Q: What is the starting design, and how does it sit? The target is a nucleotide modification associated domain-containing protein from Leminorella grimontii.

Target: MSLASYDQPDLQPFSFPAGWYIRSNRFTTLNPEALGPSDWEKPLFLFEDIAQFEFLTNGDRWTIDVGYYPEDSPEGAFGCYLIKNVDWQEPEDEFRSRSQPEAAKKIQLWIDRISGEK

Starting nanobody: DVQLVESGGGLVQPGGSLRLSCAASGDSIRNYDMGWYRQAPGKQRELVATITVEGSIYYADSVKGRFTISRDNAKNTVYLQMNSLRPEDTAVYYCNALKVGFRSNYQTYWGQGTLVTVSS

Here is the predicted structure of the unmutated complex.
């Protein structure tokens, strides 16, 4: 029996204080900025629907939304959005980067800040 | 497409009660996170209560123990029971329906609001 040899990196180990709801999470440690041309010839699963985390506190609904735009493209980047009270037209913050470590750092800063506002 | 119509607002004395209703049409509310928000003059809109598709319920700290959100899927209606009302509860109350999605495919709908005034 032969198996496909695609190995998926582990999920990014975010620190979530109590009260966070993970609606979805496919945010791995895969770093587009570190990939060479041949890496892009196979599925990387860099979709627009990578992760969504929610926290309700102090009369606010917070949503962190993460995708990669355009999907599976060497021309793409992570698009990260911080949404307050369903105001998707005017995010409280947004961050775009091809670097997985930079995106992960920004997302963790948002988690920590929002958790501290309890 | 969902259309939301709030009702039940009015003038009430401190310590009184009101029951708000949000009647939905165009789609079933069972597919949406439903919520009540309020906006007082000169203030930003704030979350009051929400009930998720999964049935989880959340309240703002300022209303916990006094307000109760409920959903009747058969009547396609969401309610907010407001007890022990205070002057600071005075606001326009808005119903919201959110079909949870990502940046590219979320759907959100708002009612036109119903005014609640707590006298004195």
């Amino acid at each position: 029996m032969s198996l496909a040899s695609y190995d998926q990196p582990d999920l990014q180990p975010f620190s979530f204080p109590a009260g966070w709801y993970i609606r979805s999470n496919r945010f791995t440690t895969l770093n587009p900025e570190a990939l060479g041309p041949s890496d892009w010839e196979k599925p990387l699963f860099l979709f627009e629907d990578i992760a969504q985390f929610e926290f309700l506190t102090n009369g606010d609904r917070w949503t962190i939304d993460v995708g990669y735009y355009p999907e599976d493209s060497p021309e793409g980047a992570f698009g990260c959005y911080l949404i307050k009270n369903v105001d998707w037209q005017e995010p409280e913050d947004e961050f775009r980067s091809r670097s997985q470590p930079e995106a992960a750092k920004k997302i963790q800063l948002w988690i920590d800040r929002i958790s501290g506002e309890k | 497409d969902v259309q939301l119509v709030e009702s039940g607002g009015g003038l009430v004395q401190p310590g009184g009660s009101l029951r708000l209703s949000c009647a939905a049409s165009g789609d079933s509310i069972r597919n949406y996170d439903m919520g009540w928000y309020r906006q007082a003059p000169g203030k930003q809109r704030e979350l009051v209560a929400t009930i998720t598709v999964e049935g989880s319920i959340y309240y703002a700290d300022s209303v916990k123990g006094r307000f109760t959100i409920s959903r009747d899927n058969a009547k396609n209606t969401v309610y907010l029971q407001m007890n022990s009302l205070r002057p600071e509860d005075t606001a326009v109350y808005y119903c919201n329906a959110l079909k949870v999605g990502f940046r590219s495919n979320y759907q959100t709908y708002w009612g036109q609001g119903t005014l609640v005034t707590v006298s004195s």

A: Structures and outcomes here are computed, not measured: each effect comes from comparing predicted interfaces. Numbering is sequential, not by an antibody scheme.

The binder's CDR1 Asp33 forms salt bridges with target Arg23 and Arg61, and its CDR2 Glu54 also pairs with Arg23. CDR3 stretches from target Glu48 and Asp49 to Tyr81, Val86 and Trp88, while framework residues meet target Gly59 and Asn85. Below, target residues are marked as such; the rest are the binder's. Each mutant is compared with the incumbent, the best design so far.

Q: What does Thr50→Ser do in CDR2?

A: Predicted affinity is about the same, so the incumbent stays. Threonine only grazes target Leu56 and Arg61, and serine still brushes Leu56, suggesting the lost methyl contributes little.

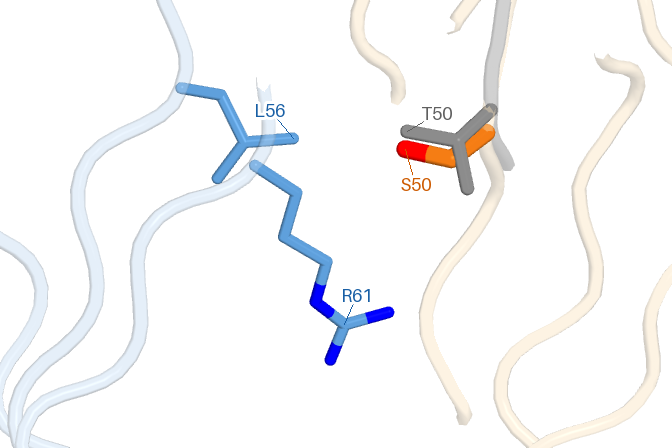
Thr50→Ser near target Leu56 and Arg61, with the old side chain gray, the new one orange and target residues blue. Dashes in these pictures mark polar contacts in a single prediction; a bond that most other predictions lack is treated as absent in the text.

Q: And Val100→Tyr in CDR3?

A: The mutant is predicted to bind more weakly. Valine rests against target Arg23, where a large ring may not fit, but the mutant has no reliable placement to confirm that.

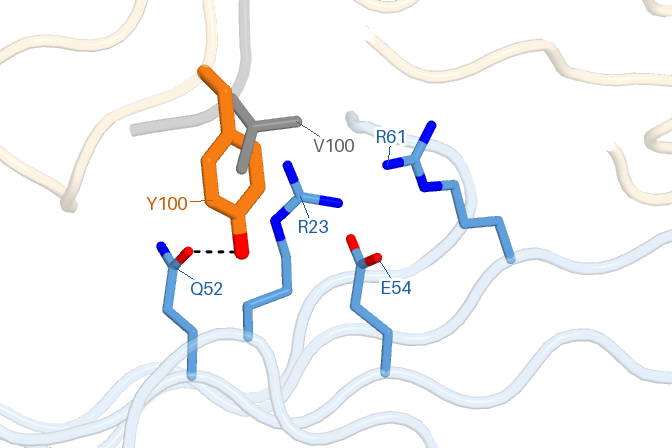
Val100→Tyr near target Arg23, Gln52, Glu54 and Arg61.

Q: Arg103→Ser with Tyr106→Phe, both in CDR3?

A: The modelled interface deteriorates. Arg103 lies against target Tyr81 and Trp88, and Tyr106 against Trp88. Serine would cover less of those rings, but the new arrangement is uncertain and either change could be responsible.

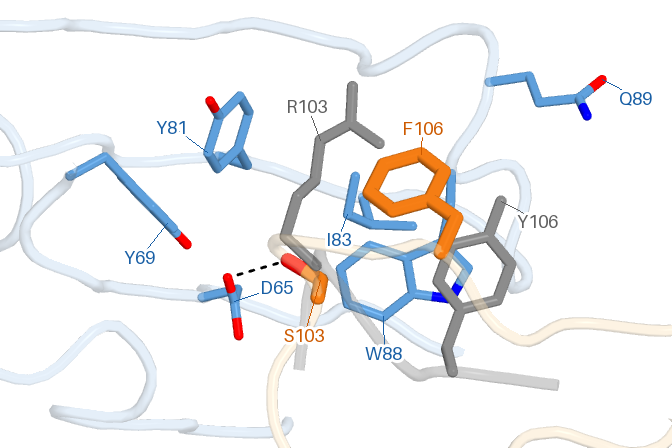
Arg103→Ser and Tyr106→Phe near target Asp65, Tyr81 and Trp88.

Q: Asp33→Thr with Tyr106→Phe?

A: Predicted affinity is far lower, and no dependable complex emerges. Threonine removes the charge pairing with target Arg23 and Arg61, a plausible cause, though Tyr106 also loses its hydroxyl.

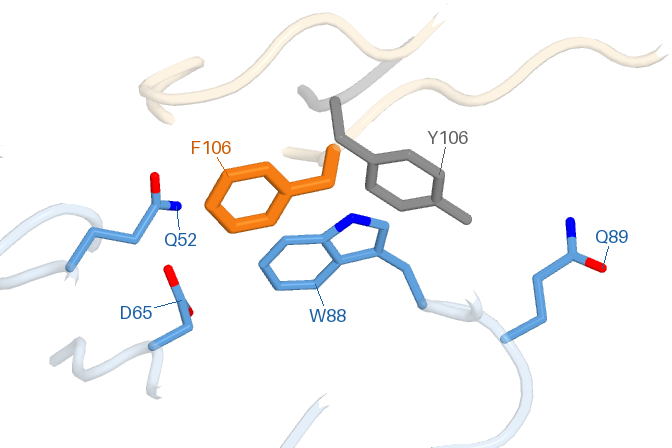
Tyr106→Phe near target Gln52, Trp88 and Gln89.

Q: Leu98→Asn in CDR3?

A: The modelled interface is about as good, and the incumbent stands. Asparagine touches target Val86 as leucine does, so this contact apparently tolerates a polar side chain.

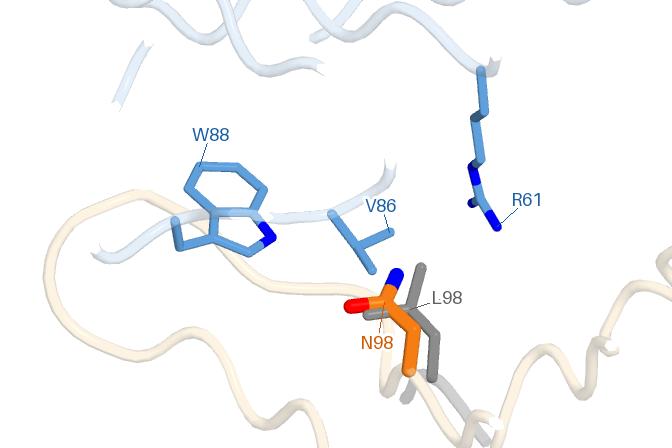
Leu98→Asn near target Val86 and Trp88.

Q: Glu54→Tyr with Arg103→Ile?

A: Predicted affinity holds roughly level, so neither is kept. Tyr54 trades the salt bridge with target Arg23 for contact with target Tyr21. Ile103 retains contact with target Tyr81 and Trp88 and the backbone hydrogen bond to target Asp65, suggesting that position needs no charge.

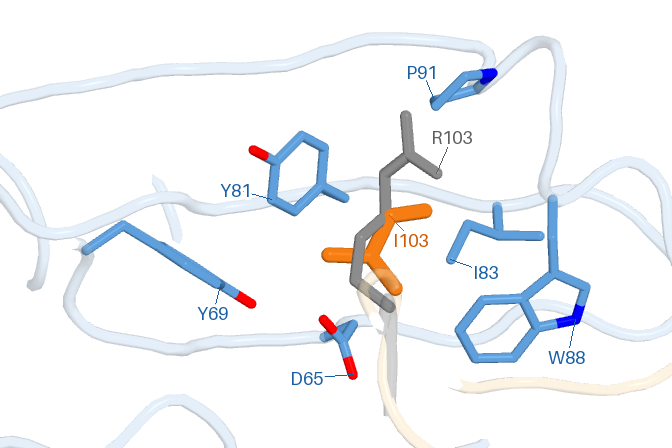
Arg103→Ile near target Asp65, Tyr81 and Trp88.

Q: Tyr58→Asp in CDR2, with Ser104→Leu in CDR3?

A: This mutant is predicted to bind more weakly, and its position is uncertain. Aspartate is a poor substitute for a ring against hydrophobic target Leu56, and leucine cannot make serine's hydrogen bond to target Glu48. Either loss could matter.

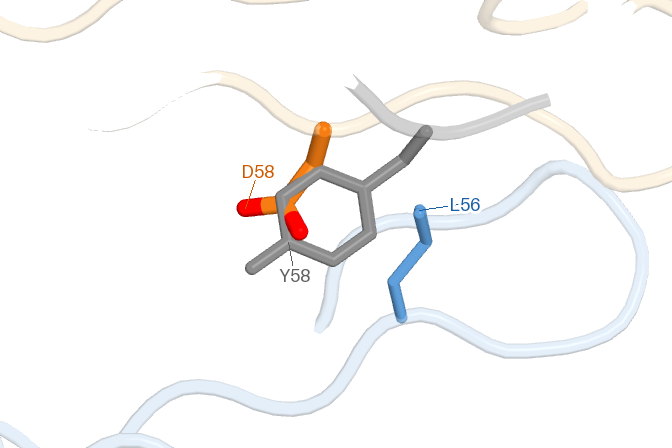
Tyr58→Asp near target Leu56.

Q: Ser56→Asn in CDR2, with Phe102→Val in CDR3?

A: The modelled interface improves, and this becomes the incumbent. Ser56 has no steady partner, whereas the longer asparagine reaches and hydrogen-bonds to target Tyr21. Val102 settles against target Glu48 and Asp49, giving up phenylalanine's contacts with target Ala51, Gln52 and Asp65. Arg103 also gains target Gln89 and Pro91, perhaps because the loop sits differently. Either change could be the source of the gain.

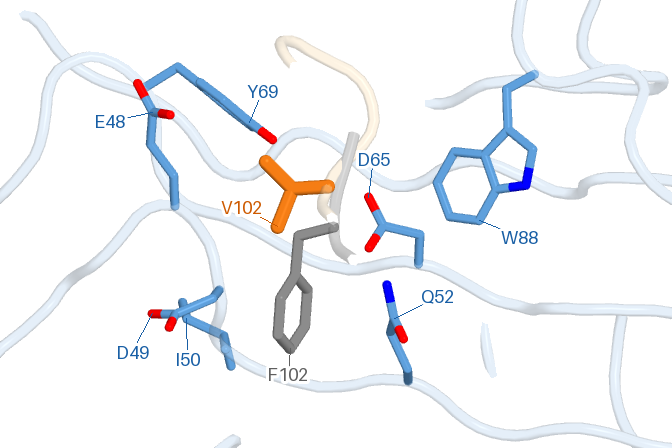
Phe102→Val near target Glu48, Asp49, Gln52 and Asp65.

Q: Thr52→His in CDR2, with Arg103→Phe?

A: The mutant is predicted to bind more tightly, so both carry forward. Threonine scarcely reaches the target, while histidine leans on target Arg23 and hydrogen-bonds to target Glu54. Phe103 gives up arginine's hydrogen bonds to the backbone of target Trp88 and Gln89 but stays against target Tyr81, Trp88 and Pro91, natural neighbours for an aromatic ring. The credit cannot be divided.

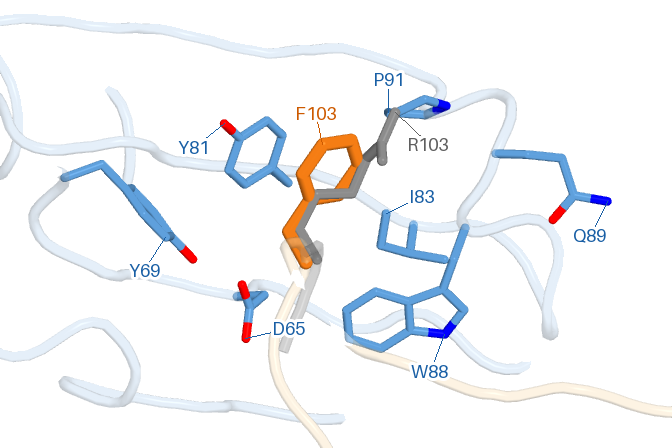
Arg103→Phe near target Tyr81, Trp88 and Pro91.

Q: Val102→Phe with Thr108→Ser, both in CDR3?

A: Predicted affinity is lower. Phe102 meets target Glu48 and Asp49 just as valine does, and Ser108, like threonine, only skims target Val86. These similar contacts don't explain the decline.

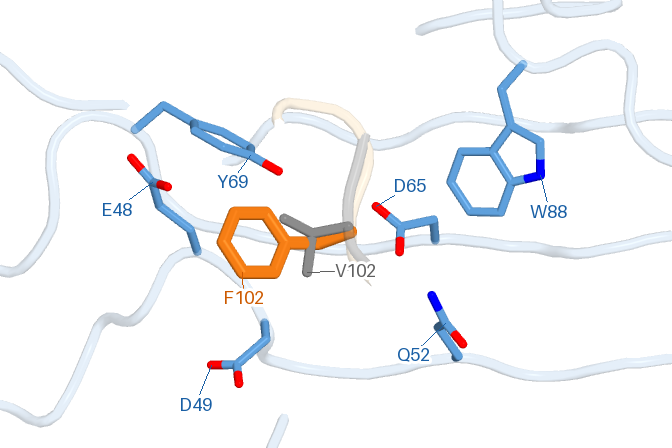
Val102→Phe near target Glu48 and Asp49.

Q: Thr108→Leu?

A: The modelled interface deteriorates. Leucine makes firmer contact with target Val86, but Asn96 and Leu98 lose theirs. The larger side chain may crowd out its neighbours.

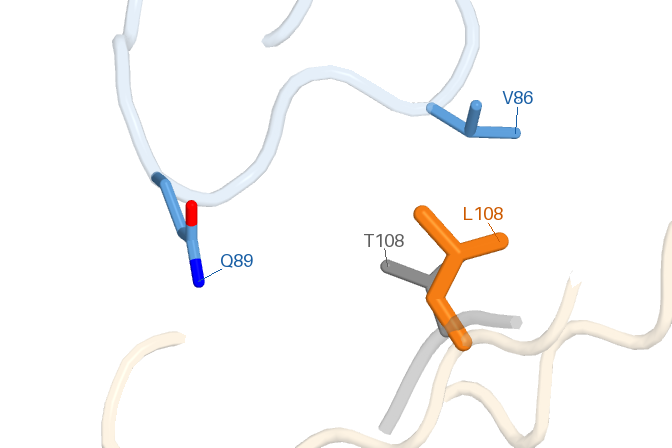
Thr108→Leu near target Val86 and Gln89.

Q: Glu54→Asp with Ser104→Gln?

A: The mutant is predicted to bind far more weakly. The shorter Asp54 keeps a hydrogen bond to target Tyr21 but loses the salt bridge with target Arg23. Gln104 touches target Tyr69 instead of bonding to target Glu48. The earlier Tyr54 mutant tolerates losing that bridge, so it may not be the whole explanation.

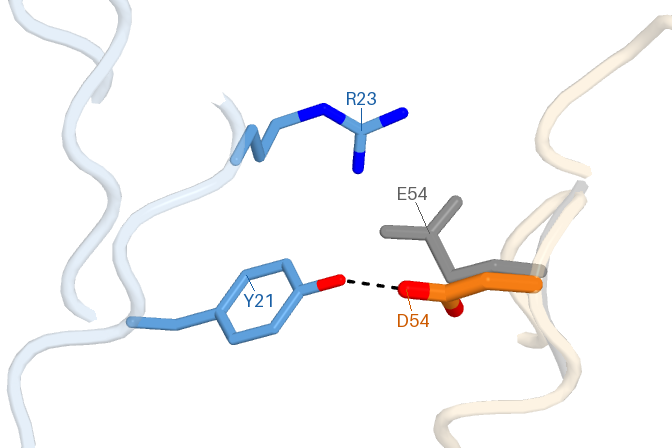
Glu54→Asp near target Tyr21 and Arg23.

Q: Glu54→Lys with Tyr106→Met?

A: Predicted affinity is much lower, with no trustworthy placement. Lysine would put a positive charge beside target Arg23, and methionine removes the ring lying against target Trp88 and Gln89. Both could hurt.

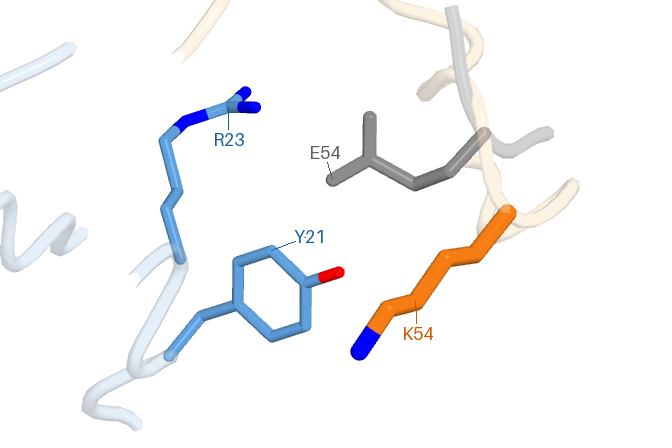
Glu54→Lys near target Tyr21 and Arg23.

Q: Asp33→Thr with Val102→Arg?

A: The modelled interface deteriorates sharply, leaving the binder's position unresolved. Arginine might seem suited to target Glu48 and Asp49, but any benefit is hidden. As before, removing the acid facing target Arg23 and Arg61 accompanies a large drop.

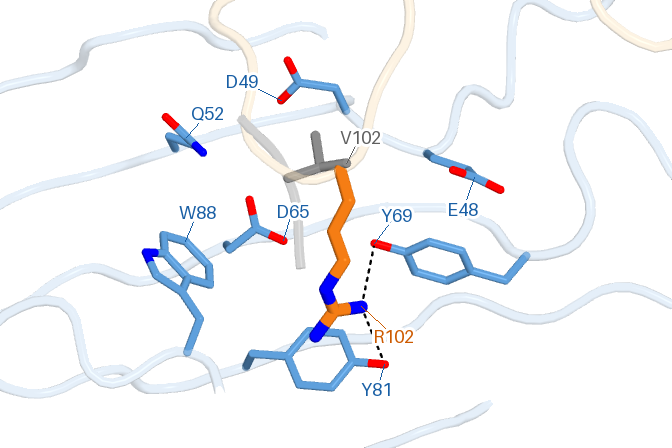
Val102→Arg near target Glu48, Asp49 and Asp65.

Q: Tyr106→Arg?

A: It is predicted to bind more weakly. Arginine still touches target Trp88 and hydrogen-bonds to target Gln52, but loses target Gln89 and brings positive charge near target Arg23. Phe103 also loses its backbone bond to target Asp65. Repulsion may be unsettling the loop.

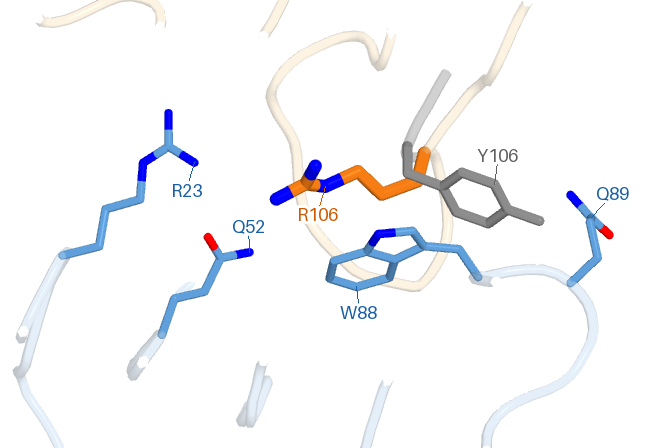
Tyr106→Arg near target Arg23, Gln52, Trp88 and Gln89.

Q: Val102→Phe with Phe103→Val?

A: Predicted affinity is lower. Phe102 finds no partners beyond valine's, while Val103 keeps target Tyr81 and Trp88 but no longer reaches target Pro91. The ring seems more useful at 103, though the effects are not separated.

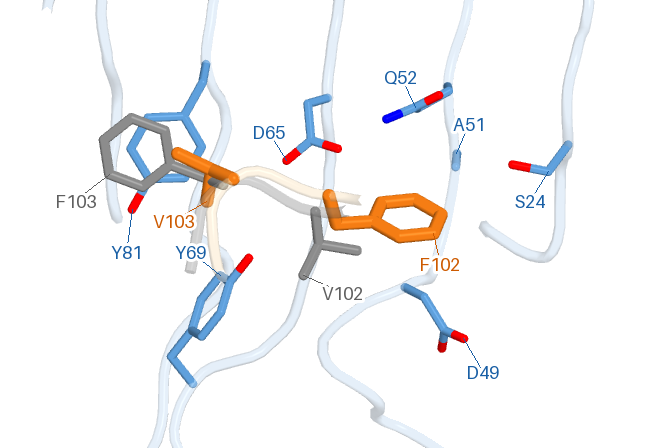
Val102→Phe and Phe103→Val near target Asp49, Asp65 and Tyr81.

Q: Asp33→Gly with Asn56→Gly?

A: The mutant is predicted to bind far more weakly and cannot be placed reliably. Glycines can supply neither the salt bridges to target Arg23 and Arg61 nor the side-chain hydrogen bond to target Tyr21, and may also loosen the loops.

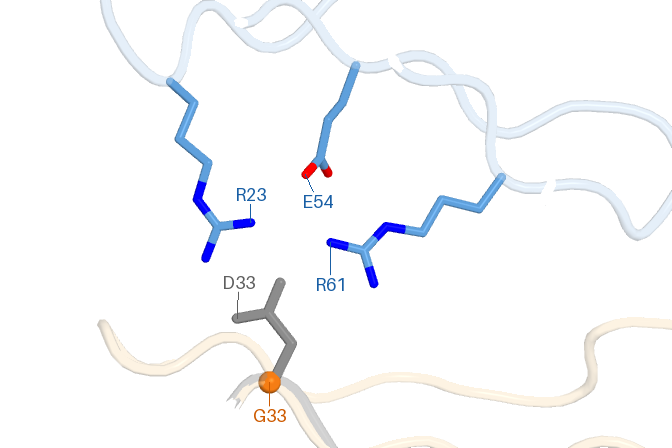
Asp33→Gly, laid onto the earlier design's pose, near target Arg23, Glu54 and Arg61.

Q: Thr108→Ser alone?

A: The modelled interface improves, making this the incumbent. Serine nestles against target Val86, which threonine only skims, perhaps because shedding the methyl allows a closer approach. Farther off, Tyr58 gains a hydrogen bond to target Glu54, while Leu47 loses its backbone bond to target Gly59. This result also implicates Phe102 in the earlier decline of Val102→Phe with Thr108→Ser.

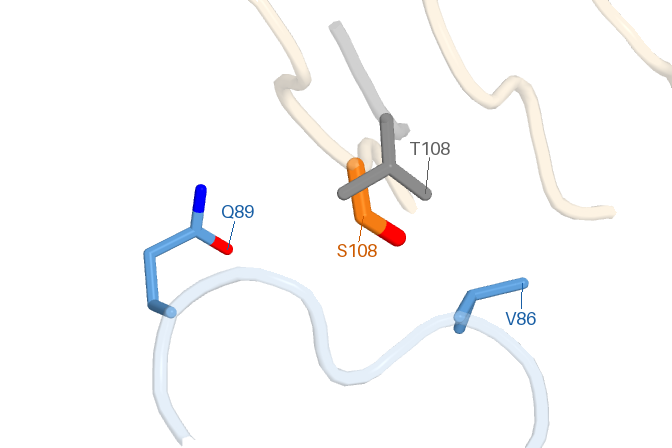
Thr108→Ser near target Val86 and Gln89.

Q: Val102→Phe with Tyr106→Arg?

A: Predicted affinity is lower. Phe102 again meets only valine's partners. Arg106 keeps target Gln52 and Trp88, but loses the bond to target Gln89 and sits near target Arg23, where like charges probably repel.

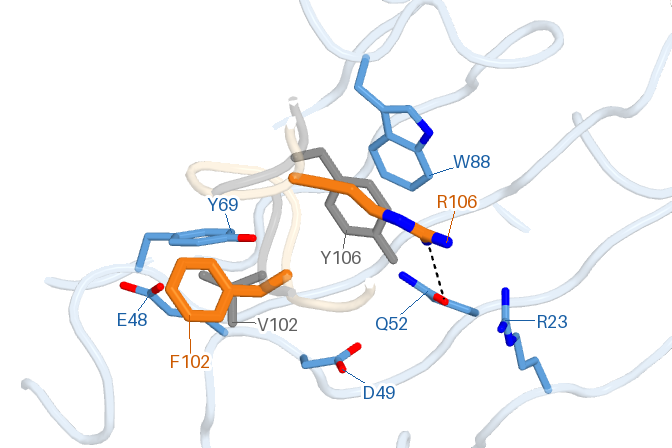
Tyr106→Arg and Val102→Phe near target Arg23, Glu48, Asp49 and Trp88.

Q: Which design is best overall?

A: The one carrying Thr52→His, Ser56→Asn, Phe102→Val, Arg103→Phe and Thr108→Ser. It is predicted to bind far more tightly than the start, with moderate confidence in its modelled interface.

Final nanobody: DVQLVESGGGLVQPGGSLRLSCAASGDSIRNYDMGWYRQAPGKQRELVATIHVEGNIYYADSVKGRFTISRDNAKNTVYLQMNSLRPEDTAVYYCNALKVGVFSNYQSYWGQGTLVTVSS

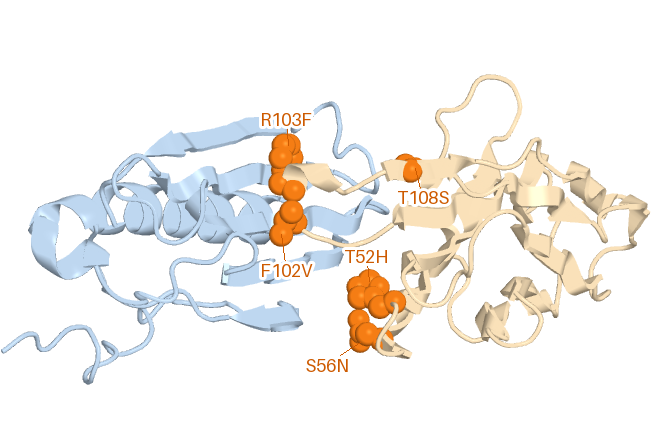
The final complex, with the target pale blue, the binder pale orange and side chains that differ from the start as orange spheres.

Q: What does this target want from a binder?

A: Around target Arg23, the predictions favor acids, Asp33 and Glu54. Every mutant lacking Asp33 fares far worse, although each carries another change. His52 and Asn56, each introduced in a pair, add polar reach toward target Glu54 and Tyr21, while Tyr58 covers target Leu56.

In CDR3, they favor aromatic rings at 103 and 106 around target Trp88, compact valines at 100 and 102, and a small serine at 108, beside target Val86. Ser104 is best left alone, since both mutants replacing it decline, while positions 50 and 98 tolerate the changes tried.

The predictions argue against positive charge near target Arg23, large rings at 100 or 102, and extra bulk at 108, where a new contact can come at the expense of existing ones.